# Side-chain swaps in a minibinder against a Neptunitalea 2'-5' RNA ligase

The target is a 2'-5' RNA ligase from Neptunitalea, possibly a single domain of it.

Target sequence: MNIHKYSIAIIPDDSTVKHVRALKLRLSDCIGWYHSKNSMAHFTIGEFEGNSNSLQHIHEQIISVCNVLKSFQIHLAEIKSFDKTGTLYIAPNSTSKDHIINVMRLFHQKLSLQGDVVNPHLTIGRRLHPEHIEKGKKVLKFHPTSFDCNAIYLRKYNPLIKQYDVVHTYYLK

Starting binder: DPEFDFYVRQFQDLLNEDVDEAREQLRELGEDYLAEEAAHPGSAKGRFMLRLTRRMADLANGPKGDDDF

In silico complex, binder last:
Amino acid sequence: MNIHKYSIAIIPDDSTVKHVRALKLRLSDCIGWYHSKNSMAHFTIGEFEGNSNSLQHIHEQIISVCNVLKSFQIHLAEIKSFDKTGTLYIAPNSTSKDHIINVMRLFHQKLSLQGDVVNPHLTIGRRLHPEHIEKGKKVLKFHPTSFDCNAIYLRKYNPLIKQYDVVHTYYLK
Amino acid sequence: DPEFDFYVRQFQDLLNEDVDEAREQLRELGEDYLAEEAAHPGSAKGRFMLRLTRRMADLANGPKGDDDF
Repeated sequence: MNIHKYSIAIIPDDSTVKHVRALKLRLSDCIGWYHSKNSMAHFTIGEFEGNSNSLQHIHEQIISVCNVLKSFQIHLAEIKSFDKTGTLYIAPNSTSKDHIINVMRLFHQKLSLQGDVVNPHLTIGRRLHPEHIEKGKKVLKFHPTSFDCNAIYLRKYNPLIKQYDVVHTYYLK
Repeated sequence: DPEFDFYVRQFQDLLNEDVDEAREQLRELGEDYLAEEAAHPGSAKGRFMLRLTRRMADLANGPKGDDDF
């Protein structure tokens, strides 16, 4: 039985995705290619492994969490970094952060997931050298913005093309 | 191989112009390869598609891939 890698994510609206694309391209102009340069903007809620036999149960678990959630607005506030991993990211404001943490905790509890539920982040780039993080903080002009979170996305890793792609959308009330 | 180089150059241009479209075309090429391999295992066409898919995946997502945390 083949084991597949899955990700549960929040994906922003089209205008926010384009805004993050522009930030990623601006950084690339300064430092060249970097990890996550071409990834789609998202917040990772949680990651797990599964197989085709468990997929229906996974769908039911995700639906049950989505049934107790309502659509909400996420306010993106500023560029920050996790220096230990070389991650440059866009942080939500404190209210949106708390709401995303609550969503993360519900999914982690329901699906028995492992991982961080305290630092929701929208990655610009990963595994950056410290000088590139500082360059990004100087050159990237982030203007606070917001988007409606109306859905939760299930993504599946495709090892042939080395990327996560959306395989299901679960709408929130 | 001028055919291979042509497709790689086109994909690099698309990555600079519209990353989301480039990622979708890569996904579609991967699916097309899997269909060719299923229909004609080990074919020259399939080997070309696999080589192209792997090069484009490396260009888009890096040699270790987009683990996307």

All structures and outcomes described here are computed predictions, and none comes from a binding measurement.

## Step 1: Ala57→Leu

With Ala57→Leu, computed binding goes down sharply. In the binder's third helix, Ala57 rests against Ile161 in a target loop. The variant has no reliable placement, suggesting too little room for leucine. The starting design remains the running best.

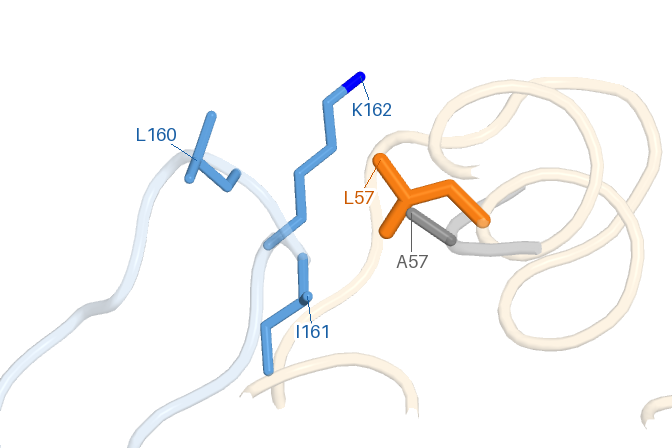
Ala57→Leu near target Leu160, Ile161 and Lys162, with the old side chain gray, the new one orange and target residues blue. Throughout, dashed lines are the polar contacts of just the one model drawn; the discussion ignores those that don't recur across predictions.

## Step 2: Asn61→Gly

Asn61→Gly ranks far lower. Asn61, also in the third helix, hydrogen-bonds to target Gln163 and the Ile161 backbone while leaning on Lys162. Glycine has no side chain to do this, which may explain why the model cannot settle on a complex.

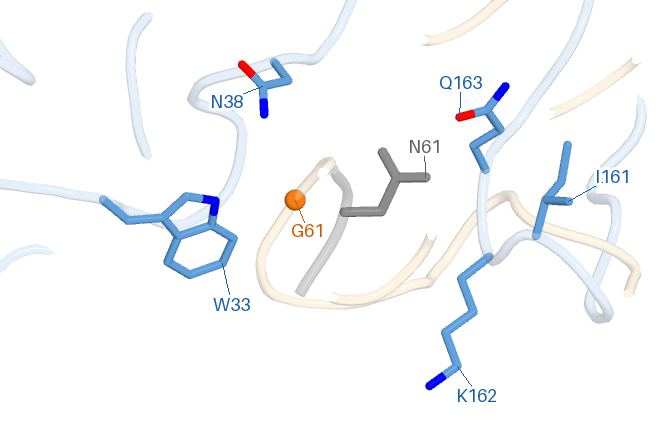
Asn61→Gly, overlaid on the earlier pose, near target Ile161, Lys162 and Gln163.

## Step 3: Asp68→Asn

Asp68→Asn brings a large predicted loss. In the binder's C-terminal tail, Asp68 forms a salt bridge with target Arg155, hydrogen-bonds to His42 and Thr44, and touches Tyr164. Asparagine is similar in size but neutral, and the pose becomes uncertain, so the charge probably matters.

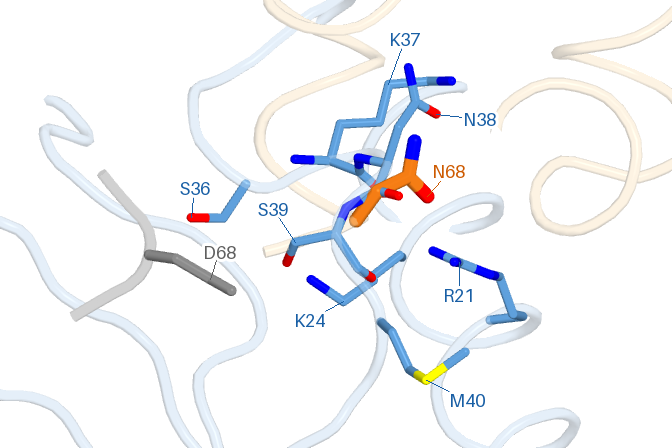
Asp68→Asn, overlaid on the earlier pose, with target Ser36, Asn38 and Ser39 among the residues drawn.

## Step 4: Ala57→Arg and Phe69→Trp

Ala57→Arg with Phe69→Trp comes out far behind in the prediction, with no dependable pose. The binder's terminal Phe69 lies against target His121 and Arg126, and its backbone bonds to Thr123. Crowding at position 57 would fit step 1, but the tryptophan could also contribute.

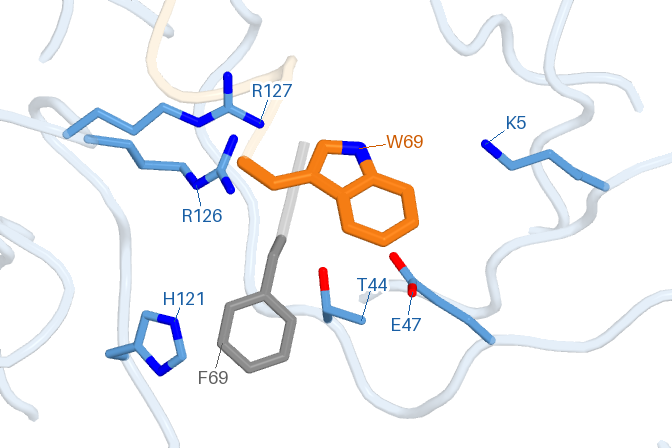
Phe69→Trp, overlaid on the earlier pose, near target His121, Arg126 and Arg127.

## Step 5: Gly30→Asn and Asn61→Ser

Combining Gly30→Asn and Asn61→Ser gives what is expected to be a much weaker binder, with an unresolved pose. Gly30, in the binder's second helix, only grazes target Leu160 and Ile161. Serine may be too short to reproduce the bonds of Asn61, though neither swap is tested alone.

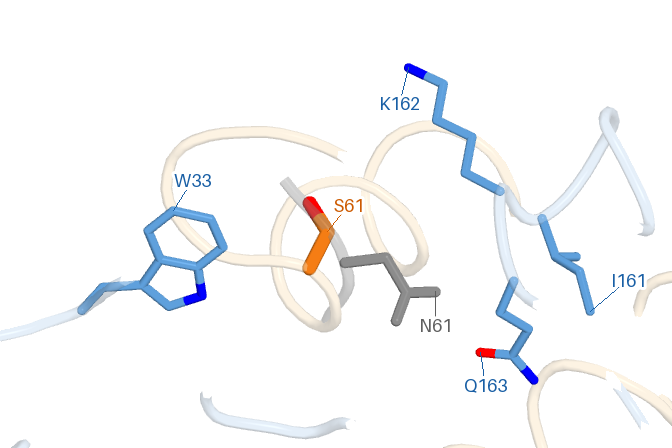
Asn61→Ser, overlaid on the earlier pose, near target Ile161, Lys162 and Gln163.

## Step 6: Gly30→Ala and Asn61→Gly

The pair Gly30→Ala and Asn61→Gly ranks far lower and cannot be placed with confidence. Glycine at binder position 61 does this by itself in step 2, so the result shows only that adding a methyl group at position 30 does not rescue it.

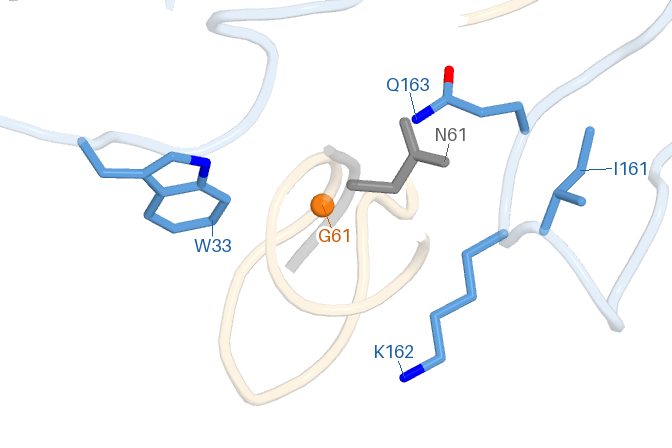
Asn61→Gly near target Trp33, Ile161, Lys162 and Gln163.

## Step 7: Asn61→Ser and Asp68→Tyr

Computed binding goes down steeply with Asn61→Ser and Asp68→Tyr, and no convincing complex emerges. The binder gives up both the amide that bonds to target Gln163 and the carboxylate that pairs with Arg155. Their shares of the loss cannot be separated.

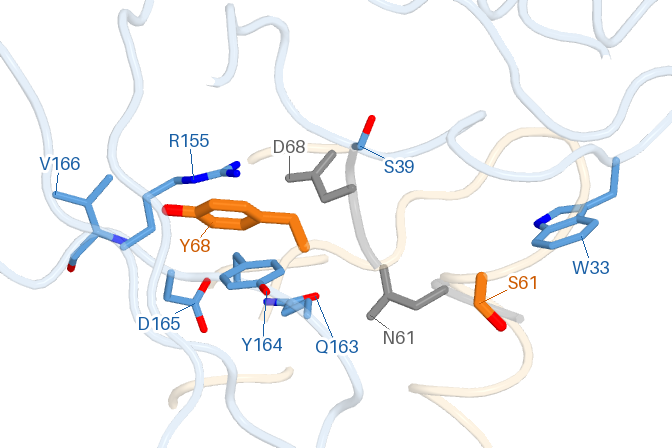
Asp68→Tyr and Asn61→Ser, overlaid on the earlier pose, with target Arg155, Gln163 and Tyr164.

## Step 8: Asn61→Leu

Asn61→Leu is a large predicted loss. Leucine fits against target Lys162 and Gln163, and binder Ala57 gains contact with Lys162, but the hydrogen bonds to Gln163 and the Ile161 backbone disappear. Together with the glycine and serine variants, this suggests the site needs both the reach and polarity of asparagine.

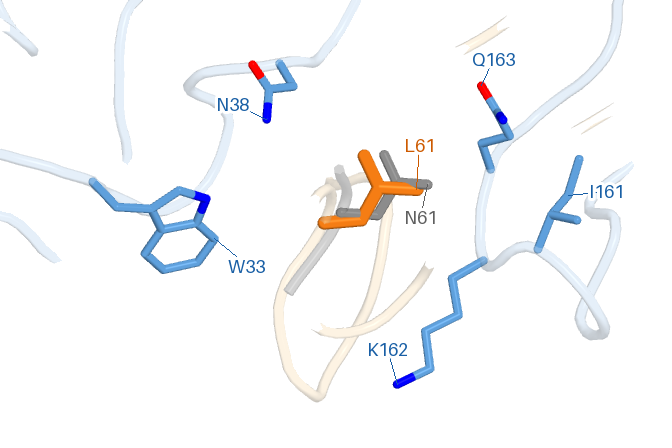
Asn61→Leu near target Ile161, Lys162 and Gln163.

## Step 9: Glu21→Arg

Glu21→Arg comes out ahead in the prediction and becomes the running best. Neither side chain at this position in the binder's second helix touches the target consistently, so contacts do not explain the gain.

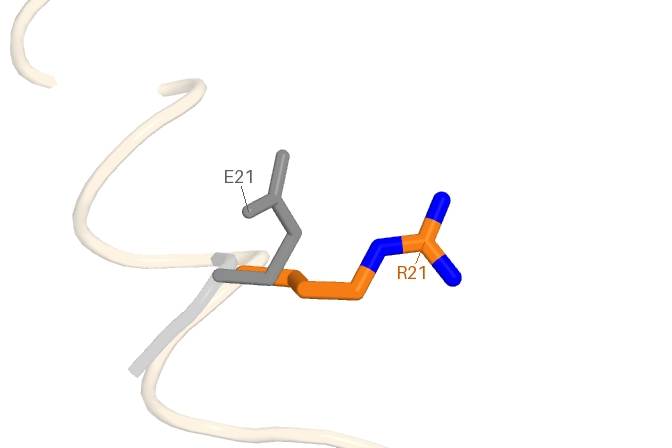
Binder Glu21→Arg, with no target residue close enough to be drawn.

## Step 10: Asp20→Leu and Leu26→Arg

Asp20→Leu plus Leu26→Arg ranks far below the running best, with no trustworthy pose. In the binder's second helix, Asp20 forms a salt bridge with target Arg21, and Leu26 sits against Ile161. Removing the ion pair or placing a charge against a nonpolar partner could each be responsible.

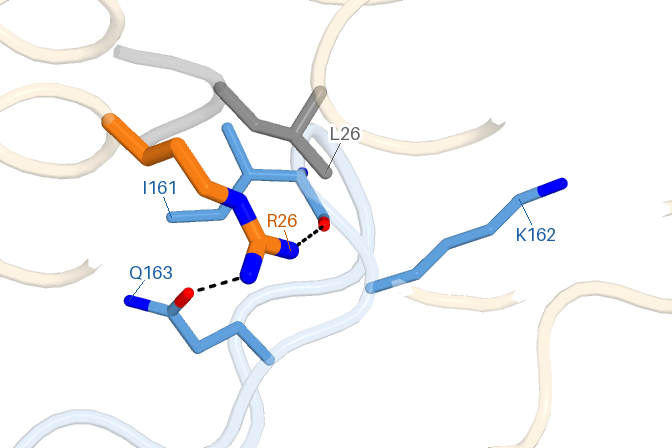
Leu26→Arg near target Ile161, Lys162 and Gln163.

## Step 11: Arg54→His

Arg54→His is expected to be a weaker binder. Arg54, in the third helix, has no persistent target contact, and histidine merely brushes target Leu160. The binder's tail also changes: Phe69 gains contact with target Glu47, but Asp67 stops packing against Arg126 and Asp68 loses a hydrogen bond to Ser7. These distant losses may account for the decline.

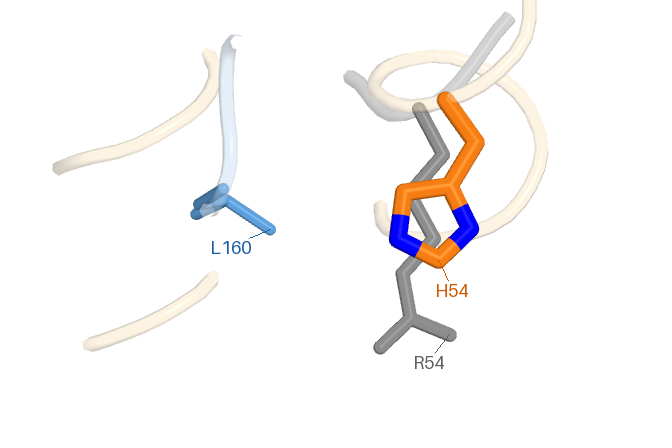
Arg54→His near target Leu160.

## Step 12: Val19→Asn

With Val19→Asn, computed binding goes down substantially. Val19, in the binder's second helix, nestles against target Arg21 and Asn38. Asparagine keeps both contacts and adds hydrogen bonds to them. However, binder Asp20 loses its salt bridge to target Arg21, Arg23 its packing against Gln163, and Arg27 its packing against Ile161. The new bonds seem to come at the expense of the helix's overall fit.

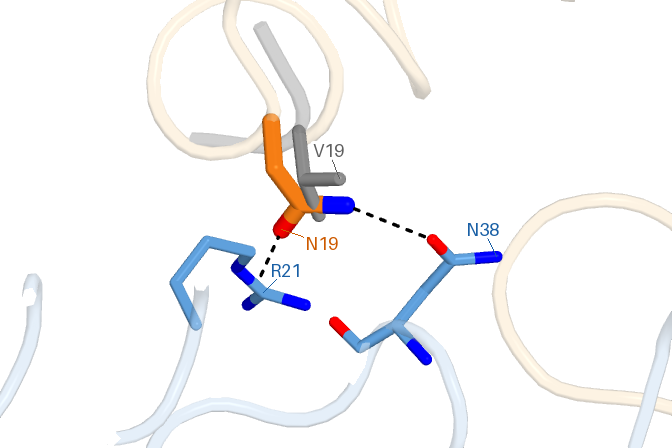
Val19→Asn beside target Arg21 and Asn38.

## Step 13: Lys64→Asp

Lys64→Asp gives a predicted gain and is carried forward with Glu21→Arg. Lys64, in the binder's tail, holds a positive charge near target Arg127. Aspartate turns that likely repulsion into a salt bridge, a plausible source of the improvement.

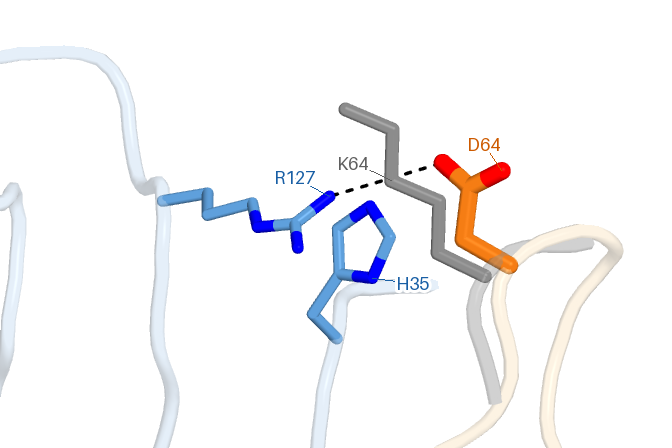
Lys64→Asp beside target His35 and Arg127.

## Step 14: Asp32→Glu and Thr53→Val

Asp32→Glu with Thr53→Val ranks higher, and both join the running best. Binder position 32, in the second helix, has no lasting target contact either way. In the third helix, valine keeps threonine's contact with target Leu160 while replacing a hydroxyl with a methyl, and binder Leu34 now meets Leu160 too. A more nonpolar surround should suit that leucine, but neither swap is isolated.

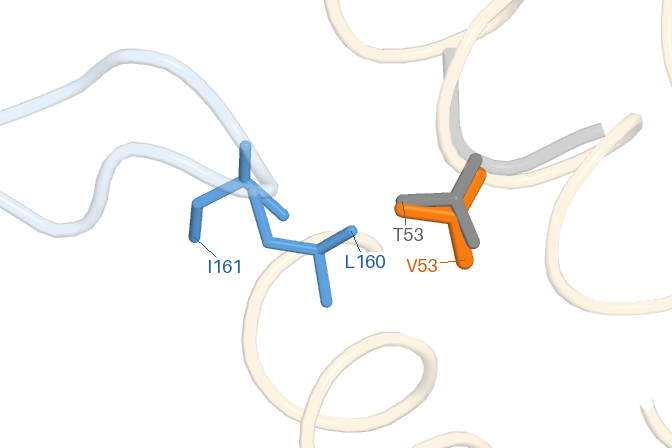
Thr53→Val near target Leu160 and Ile161.

## Step 15: Glu17→Arg and Arg54→His

Glu17→Arg together with Arg54→His is expected to make a stronger binder, and both are kept. Position 17, in the binder's first helix, makes no regular target contact before or after, and His54 again only skims target Leu160. Binder Asp66 gains a hydrogen bond to target Ser39. Histidine alone ranks lower in step 11, but the background has since changed, so credit cannot go to either swap, and the local contacts offer no explanation.

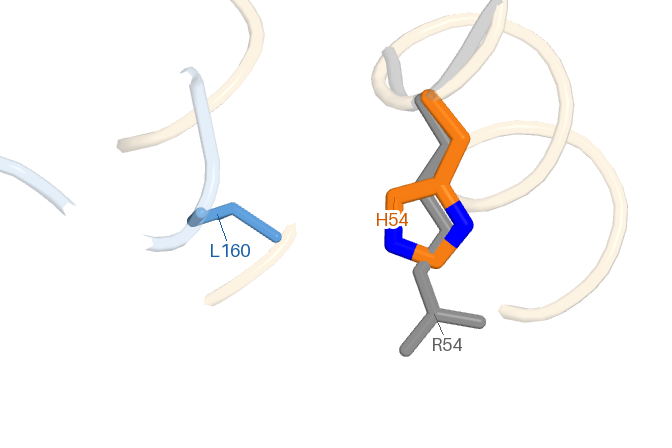
Arg54→His beside target Leu160.

## Step 16: Pro63→Asp and Gly65→Asp

Adding Pro63→Asp and Gly65→Asp to the tail puts the design behind in the prediction. Asp63 bonds to target His35 and pairs with Arg127, but gives up Pro63's backbone bond to Lys162. Gly65 lightly touches target Tyr157 and Lys162, whereas Asp65 bonds through its backbone to Arg126.

Binder Arg23 and Asn61 also lose bonds to the backbones of target Asn38 and Lys162, respectively, and Asp64 stops packing against His35. Proline and glycine may shape the tail in a way that extra charge cannot make up for.

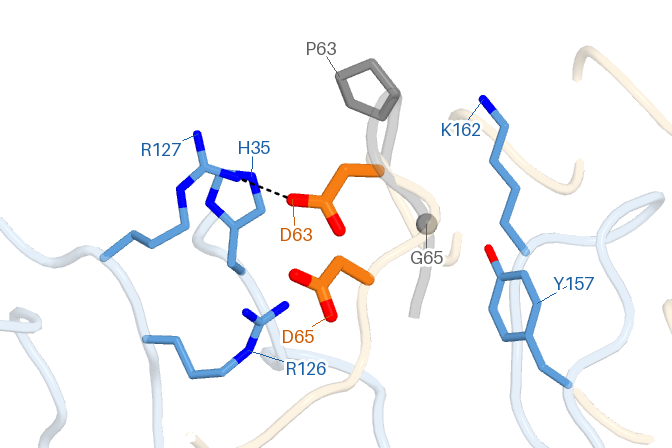
Pro63→Asp and Gly65→Asp near target His35, Arg126, Arg127 and Lys162.

## Step 17: Asp68→Tyr

Asp68→Tyr ranks below the running best. Tyrosine retains backbone bonds to target His42 and Thr44 and contact with Glu47 and Tyr164. It loses the Arg155 salt bridge and the side-chain bonds to Ser7 and Thr44, while binder Asp66 lets go of target Ser39. As with asparagine in step 3, the carboxylate appears to be missed, even though removing it relieves a like-charge approach to Glu47.

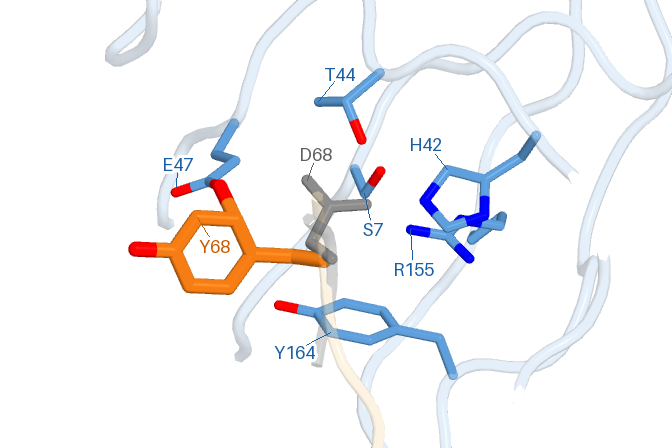
Asp68→Tyr among target Ser7, His42, Thr44, Glu47, Arg155 and Tyr164.

## The final design

The best design overall is that of step 15, carrying Glu17→Arg, Glu21→Arg, Asp32→Glu, Thr53→Val, Arg54→His and Lys64→Asp. It ranks far higher than the start, and its interface is predicted with confidence.

Final binder: DPEFDFYVRQFQDLLNRDVDRAREQLRELGEEYLAEEAAHPGSAKGRFMLRLVHRMADLANGPDGDDDF

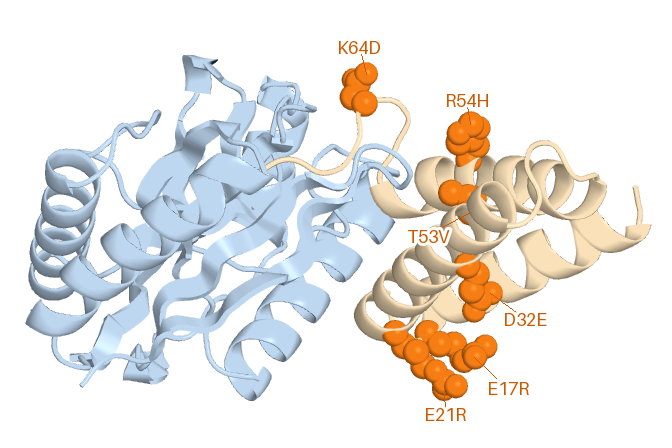
The final complex, with the target pale blue, the binder pale orange and side chains that differ from the start as orange spheres.

## What this target wants from a binder

The predictions favor close packing around target Leu160 and Ile161. Binder Tyr33, Leu34 and Val53 cover the first, while Leu26, Arg27 and a small Ala57 meet the second. Alongside, binder Asn61 supplies an amide for target Gln163 and the neighboring backbone, and Asp58 pairs with Lys162. At target Arg21, the favored arrangement is a nonpolar Val19 beside an acidic Asp20, with binder Arg23 bonding to the backbones of Asn38 and Tyr164.

The models also favor a tail with precisely placed acids: binder Asp64 for target Arg127, Asp67 for Arg126 and Asp68 for Arg155. Binder Asp66 and Phe69 add backbone bonds, although the roles of Asp66, Asp67 and Phe69 rest on modelled contacts rather than isolated swaps.

The predictions argue against bulk at binder position 57, lysine at 64, a neutral residue at 68, and replacing Asn61 or the Pro63 and Gly65 pair. They also disfavor new polar contacts, such as those of Asn19, when these cost the binder its existing fit.